# Fitting a minibinder to a DUF6378 domain

How can a small protein cover exposed hydrophobic side chains while accommodating the charges beside them? That is the problem posed by this largely helical site on a DUF6378 domain-containing protein from Micrococcaceae.

Target sequence: MSKFQKGDRVAYRLHDGQLTPNVGIAGEVSTGGSVHVRWPSGATGWYDPEELVHEVPTATTRKVRQRSTTLTTAEELINGDRAATYGDPAENFGRIADLWNAQFGHKLSAKFTATDVALALVHLKLSRLAVTPDHADSWVDGCGYLALGSELAT

Starting binder: MTLDEVLDAIVELLLKGEPGAFETAEKLAVLKTGKNPDEMSEEEIMNIQRESLKESLRGIFKRR

The predicted pose of the binder on its target:
């Protein structure tokens, strides 16, 4: 019946369609459908559902920020349950560097580091993105490898 | 030189472990040559990706 529940964050709709900047908290809904709202000022009142909207984030807060999703997903992959299942990615880069050095180090003036492995993997993902720039997994993996590389370089 | 041979080997290892490497190589081959992938062998397609990645890694591994 009512699209508002106790605890919902709401804004007041002016008759010209503008929304007030203050965010109120919905309370009890009456049997007639009116919604009790408490405003930040401490003021309270009963409002018709048509006078209220659920708080809609501003344009910058209303949309899911892809920049944040990419970084959050990368952090989860390098630190989450997947890392526990497949081993610490940072330690794995060290093992890969050891293998490269065992195979090739005698031909080079300096050994590969775990950071070199991280950078190679970043470039692998960049090569994917150069031809498929909307491949979200490659953006995520690139961020993860850079984060691991920055830690390994310290 | 020796670095060039090491890079060939490393690029092969990286691409062998990359899911979708061939699909990436096909897209790169189309962009670079303009040919339909059906006009190219699988080895020709993969060589384009190998050379592209090798050049990228050469820049960061010069000191090795």
């Amino acid at each position: 019946m009512s699209k508002f529940q106790k605890g919902d964050r709401v804004a007041y709709r002016l008759h010209d369609g503008q929304l007030t900047p203050n965010v109120g908290i919905a309370g009890e809904v009456s049997t007639g459908g009116s919604v009790h709202v408490r405003w930040p000022s401490g003021a309270t009142g009963w409002y018709d559902p048509e006078e209220l909207v659920h708080e809609v984030p501003t344009a910058t807060t209303r949309k899911v920020r892809q920049r944040s999703t990419t970084l959050t997903t990368a952090e989860e992959l390098i630190n989450g349950d997947r890392a526990a299942t497949y081993g610490d990615p940072a330690e794995n880069f060290g093992r890969i560097a050891d293998l490269w050095n065992a195979q090739f180090g005698h031909k080079l003036s300096a050994k590969f580091t775990a950071t070199d492995v991280a950078l190679a993997l970043v470039h692998l993902k960049l090569s994917r993105l150069a031809v498929t720039p909307d491949h979200a997994d490659s953006w995520v993996d690139g961020c993860g490898y850079l984060a691991l590389g920055s830690e390994l370089a310290t | 030189m020796t670095l060039d041979e090491v890079l060939d080997a490393i690029v092969e290892l990286l691409l062998k472990g990359e899911p979708g490497a061939f699909e990436t190589a096909e897209k790169l081959a189309v962009l670079k040559t303009g040919k339909n992938p059906d006009e190219m062998s699988e080895e020709e397609i993969m060589n384009i990706q190998r050379e592209s990645l090798k050049e990228s890694l050469r820049g960061i591994f010069k000191r090795r």

The binder has three helices and 64 residues, so every higher residue number below belongs to the target. All structures and outcomes are computed predictions, with nothing measured in a lab.

## Variant 1

Problem: In binder helix 3, L53 rests against target H123 and L124, and I60 against L119 and H123. What do L53->R and I60->V do?

Solution: Predicted affinity decreases sharply, and no reliable binding pose emerges. Putting a charge against leucine or shortening a hydrophobic contact could each be responsible. The starting design remains the running best.

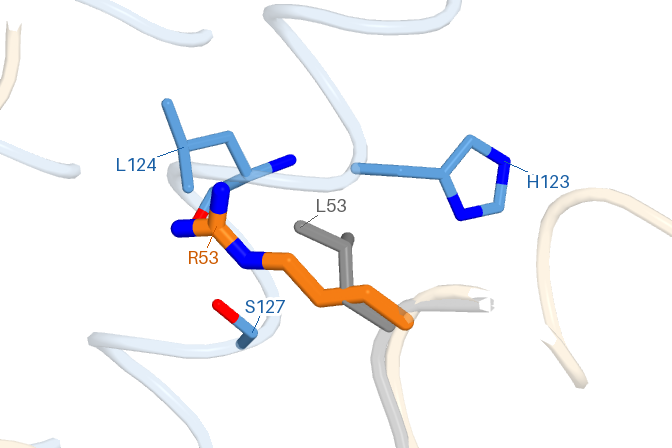
L53->R is overlaid on the earlier pose, with the old side chain gray, the new one orange, and target H123, L124 and S127 blue. These views use one predicted model apiece and draw its polar contacts as dashes; only those that persist from model to model count as bonds in the text.

## Variant 2

Problem: Binder loop residue E18 touches target L124 and forms salt bridges with K125 and R128. K27 in helix 2 contacts V131 and hydrogen-bonds to T132, while L57 in helix 3 meets A120 and H123. How do E18->Q, K27->D and L57->S fare?

Solution: They greatly decrease predicted affinity, leaving the binder's placement uncertain. Glutamine cannot form salt bridges, and aspartate and serine offer less nonpolar surface, so any of the mutations may contribute.

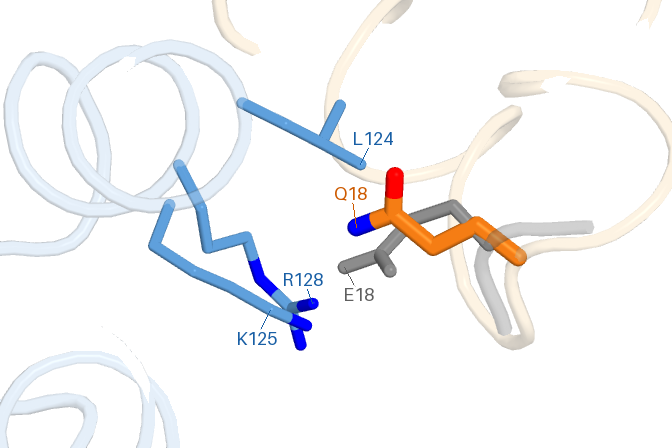
E18->Q is overlaid on the earlier pose beside target L124, K125 and R128.

## Variant 3

Problem: E5 in binder helix 1 has no steady partner, E18 pairs with target K125 and R128, and L53 contacts H123 and L124. What about E5->L, E18->D and L53->M?

Solution: A large decrease in predicted affinity follows, with no dependable pose. Aspartate keeps the charge but may lack the reach, though its effect is not isolated.

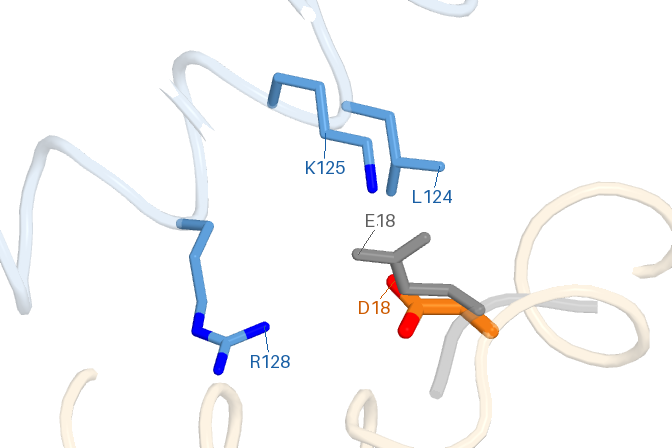
E18->D is overlaid on the earlier pose near target L124, K125 and R128.

## Variant 4

Problem: A9 in binder helix 1 touches target F104. The terminal R64 contacts A110 and F112, hydrogen-bonds to the K111 backbone and forms a salt bridge with D116. What follows from A9->P and R64->K?

Solution: Predicted affinity increases, and this variant becomes the running best. P9 still touches F104. K64 keeps arginine's partners, adding contact with L108 and hydrogen bonds from its backbone to S109, while binder R63 loses its bond to S109. The tail may fit the target loop better, but neither mutation can be credited alone.

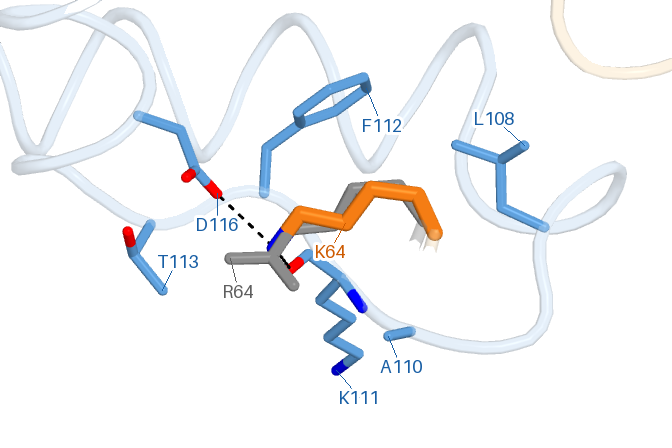
R64->K is shown with target L108, A110, K111, F112 and D116.

## Variant 5

Problem: Near the binder's ends, T2 contacts target K107 and R63 grazes S109 and A110. I10 in helix 1 nestles against W100, F104 and F112. What do T2->W, I10->M and R63->H bring?

Solution: Predicted affinity decreases steeply. W2 contacts L108 instead, H63 brushes S109, and binder E5 gains a salt bridge with K107. M10 keeps W100 and F112 but loses F104, suggesting that branched isoleucine fits this aromatic cluster better.

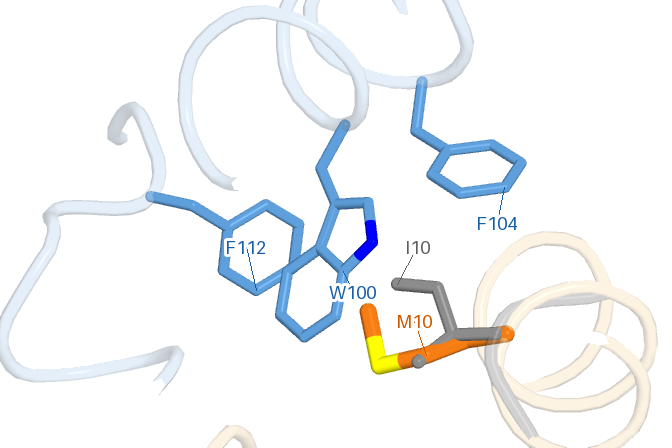
I10->M is shown with target W100, F104 and F112.

## Variant 6

Problem: L15 in binder helix 1 grazes target L124, and S56 in helix 3 touches H123. How do L15->I and S56->R fare?

Solution: The pair strongly decreases predicted affinity, and no pose is trustworthy. Isoleucine branches near the backbone and arginine adds bulk and charge, but the contacts cannot show which matters.

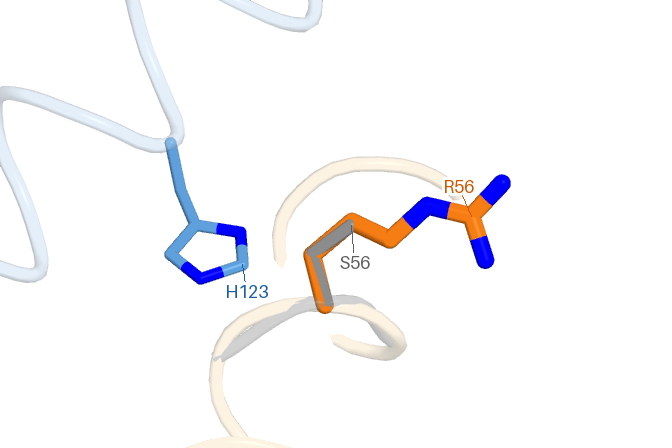
S56->R is overlaid on the earlier pose beside target H123.

## Variant 7

Problem: L31 in binder helix 2 lightly touches target V131, and S56 meets H123. What happens with L31->F and S56->G?

Solution: Predicted affinity decreases greatly, with no settled pose. Glycine may destabilize helix 3, or phenylalanine may crowd its neighbors.

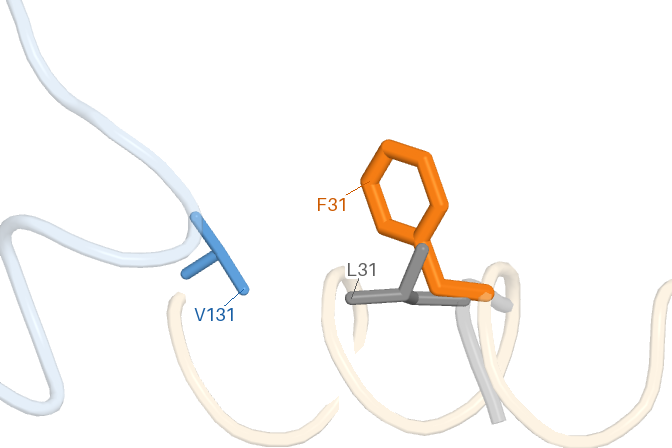
L31->F is overlaid on the earlier pose beside target V131.

## Variant 8

Problem: In binder helix 1, L7 has no steady partner and P9 touches target F104. K64 holds the loop around S109 and pairs with D116. What about L7->I, P9->V and K64->R?

Solution: Predicted affinity is essentially unchanged, so the running best stays. V9 touches F104, and R64 keeps D116 and a backbone bond to S109 but loses L108. Binder M1 gains F104, while T2 loses K107 and V6 loses K107 and L108. Either long, positive side chain seems workable at position 64.

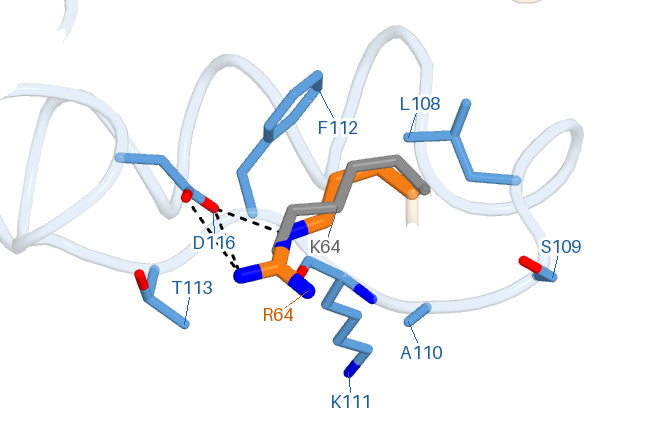
K64->R is shown with target L108, S109, A110, K111, F112 and D116.

## Variant 9

Problem: V6 in binder helix 1 contacts target F104, K107, L108 and F112. The backbone of loop residue P19 hydrogen-bonds to R128, and S56 touches H123. What do V6->A, P19->D and S56->R do?

Solution: They increase predicted affinity and are carried into the running best. A6 retains only F104, which binder M1 and L13 now also touch. D19 keeps the backbone bond, and R56 stretches across H123, L126 and S127. Binder T2 loses K107, and L53 loses H123.

Broader packing or an acid near R128 may help. S56->R also appears in variant 6, so the accompanying mutations evidently matter.

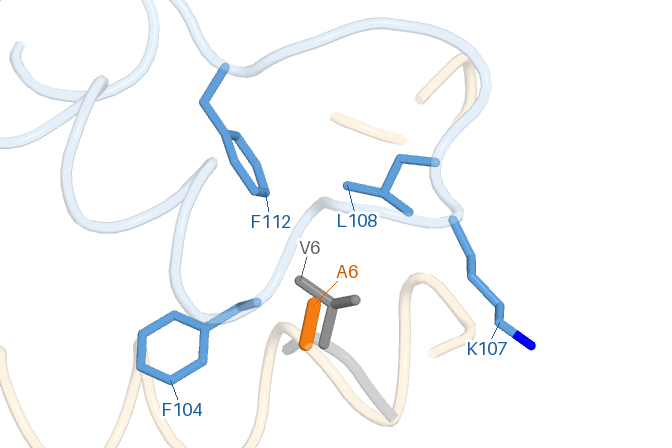
V6->A is shown with target F104, K107, L108 and F112.

## Variant 10

Problem: A6, I10 and L13 in binder helix 1 all touch target F104, and I10 also meets W100 and F112. How do A6->L, I10->F and L13->W fare?

Solution: Predicted affinity decreases sharply. L6 only grazes F104, F10 contacts W100 and A120, and W13 moves to target I96. Binder I60 loses H123, and F61 loses D116. The added bulk probably spoils the fit around F104.

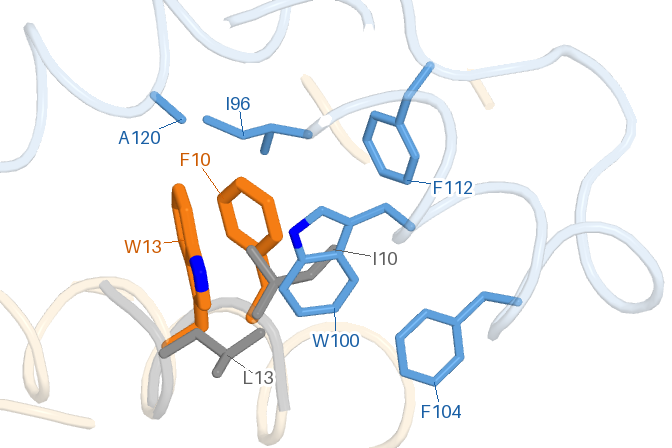
I10->F and L13->W are shown with target I96, W100, F104, F112 and A120.

## Variant 11

Problem: Binder L13 touches target F104, while Q49 in helix 3 has no steady target contact. What follows from L13->Q and Q49->H?

Solution: The decrease in predicted affinity is large, and the pose is unresolved. A polar amide may suit F104 poorly, though H49 could also contribute.

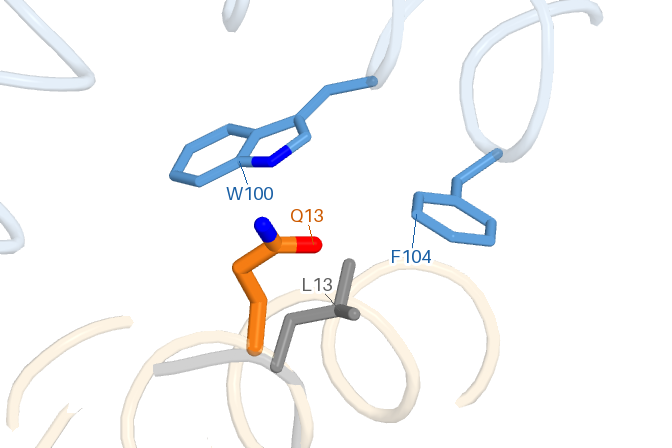
L13->Q is overlaid on the earlier pose near target W100 and F104.

## Variant 12

Problem: Neither E26 in binder helix 2 nor Q49 steadily contacts the target. What do E26->K and Q49->H do?

Solution: Predicted affinity decreases greatly. Neither new residue engages the target, yet binder M1 loses F104 and L14 loses L121. The effect appears indirect, and the contacts do not reveal its cause.

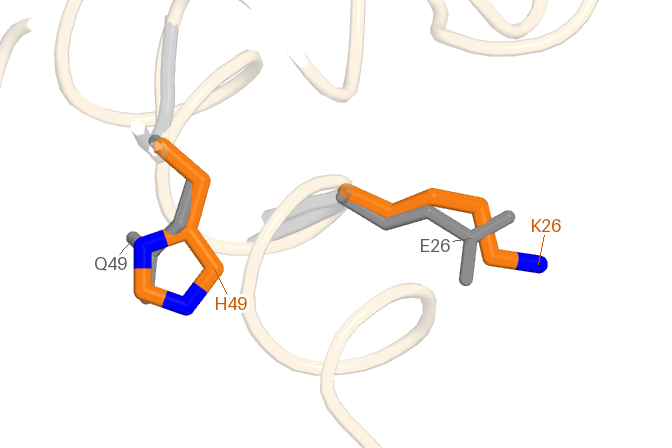
Q49->H and E26->K are shown with the old binder overlaid on the new pose and no target residue close enough to draw.

## Variant 13

Problem: Binder L13 contacts target F104, E18 pairs with K125 and R128, and F61 in the tail meets F112, D116 and A120. What about L13->K, E18->F and F61->L?

Solution: Together they decrease predicted affinity steeply, leaving no credible pose. Plausible causes include a charge on the hydrophobic patch, the missing acid and the loss of F61's ring.

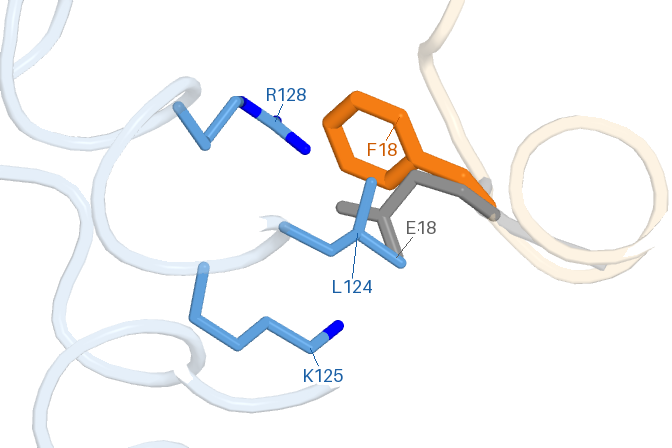
E18->F is overlaid on the earlier pose beside target L124, K125 and R128.

## Variant 14

Problem: The binder's terminal M1 joins L13 against target F104, while L15 grazes L124. How do M1->F, L13->K and L15->T fare?

Solution: Predicted affinity decreases sharply, and the binder cannot be placed reliably. Lysine and threonine make helix 1 more polar, which may weaken its packing, but F1 remains a suspect too.

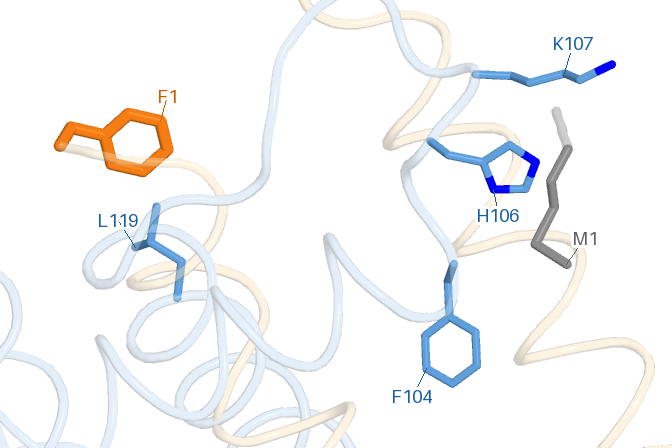
M1->F is overlaid on the earlier pose near target F104, H106, K107 and L119.

## Variant 15

Problem: Binder L15 brushes target L124, and Q49 has no steady partner. What happens with L15->I and Q49->H?

Solution: There is a large decrease in predicted affinity. Neither new residue steadily touches the target, but the pose shifts: M1 loses F104, and E18 loses its salt bridges with K125 and R128. Changes within the binder may be displacing residues that do make contact.

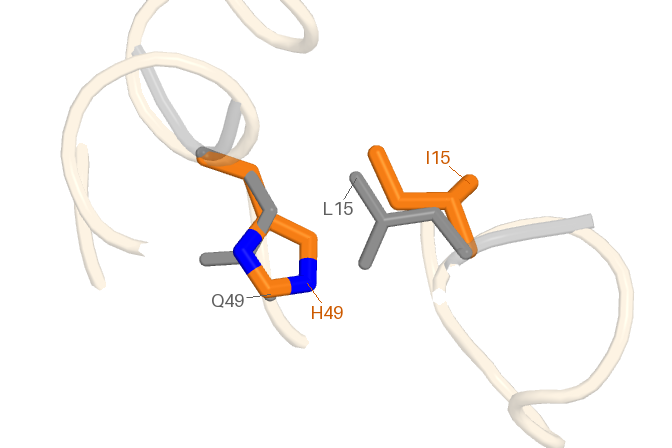
L15->I and Q49->H are shown with the old binder overlaid on the new pose and no target residue near enough to draw.

## Variant 16

Problem: Binder L15 grazes target L124, which E18 contacts while pairing with K125 and R128. What do L15->F and E18->H bring?

Solution: Predicted affinity decreases strongly, without a convincing pose. Histidine lacks the negative charge that probably suits this basic patch, and phenylalanine may add crowding.

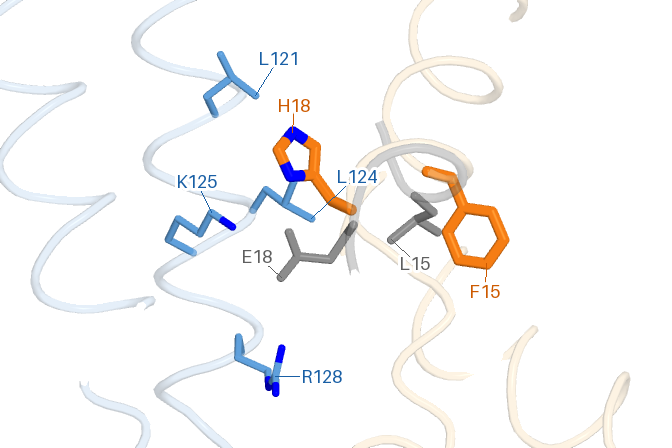
E18->H and L15->F are overlaid on the earlier pose near target L121, L124, K125 and R128.

## Variant 17

Problem: Binder L15 brushes target L124, E18 pairs with K125 and R128, and I60 lies against L119 and H123. How do L15->W, E18->L and I60->Q fare?

Solution: These mutations greatly decrease predicted affinity and yield no reliable pose. Leucine cannot form salt bridges, glutamine makes a hydrophobic contact polar, and tryptophan adds bulk, so several causes are possible.

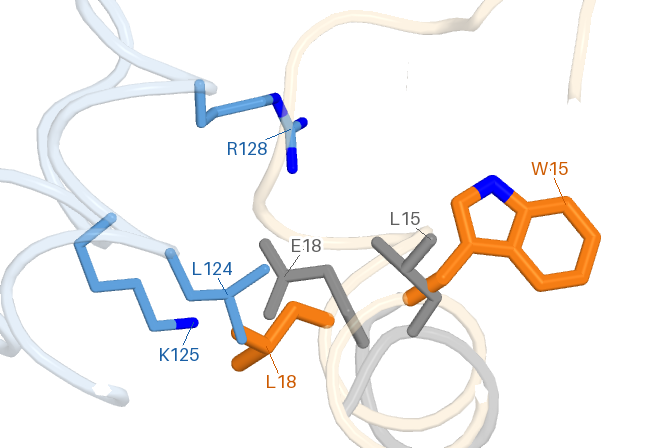
E18->L and L15->W are overlaid on the earlier pose beside target L124, K125 and R128.

## What this target wants

The best design overall is variant 9, which carries V6->A, A9->P, P19->D, S56->R and R64->K. Its predicted affinity exceeds that of the start, and its interface is modelled with confidence.

Final binder: MTLDEALDPIVELLLKGEDGAFETAEKLAVLKTGKNPDEMSEEEIMNIQRESLKERLRGIFKRK

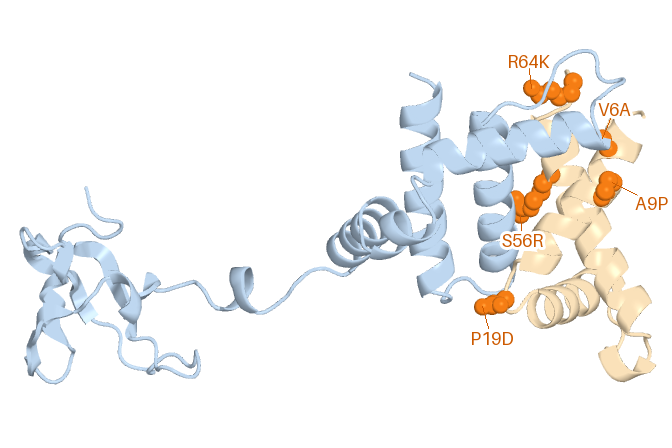
The final complex shows the target in pale blue and the binder in pale orange, with side chains that differ from the start as orange spheres.

The predictions favor small or medium nonpolar side chains around target F104, supplied by binder M1, A6, P9, I10 and L13, with I10 also reaching W100 and F112. Hydrophobic binder residues L14, L53, L57, I60 and F61 cover the target helix from D116 to L124, and the long R56 extends to L126 and S127. Binder K27, L28 and L31 gather around V131.

They also favor complementary charges at the edges. Binder E18 pairs with target K125 and R128, and T24 and the D19 backbone hydrogen-bond to R128. Lysine or arginine at binder position 64 pairs with D116 while its backbone can bond to S109.

The predictions argue against replacing E18, enlarging positions 6, 10 and 13 together, or making hydrophobic contacts polar. Every variant altering L15 or Q49 also loses predicted affinity, so little target contact does not make a position free to change. Because the mutations always come in groups, these preferences are inferences from combinations.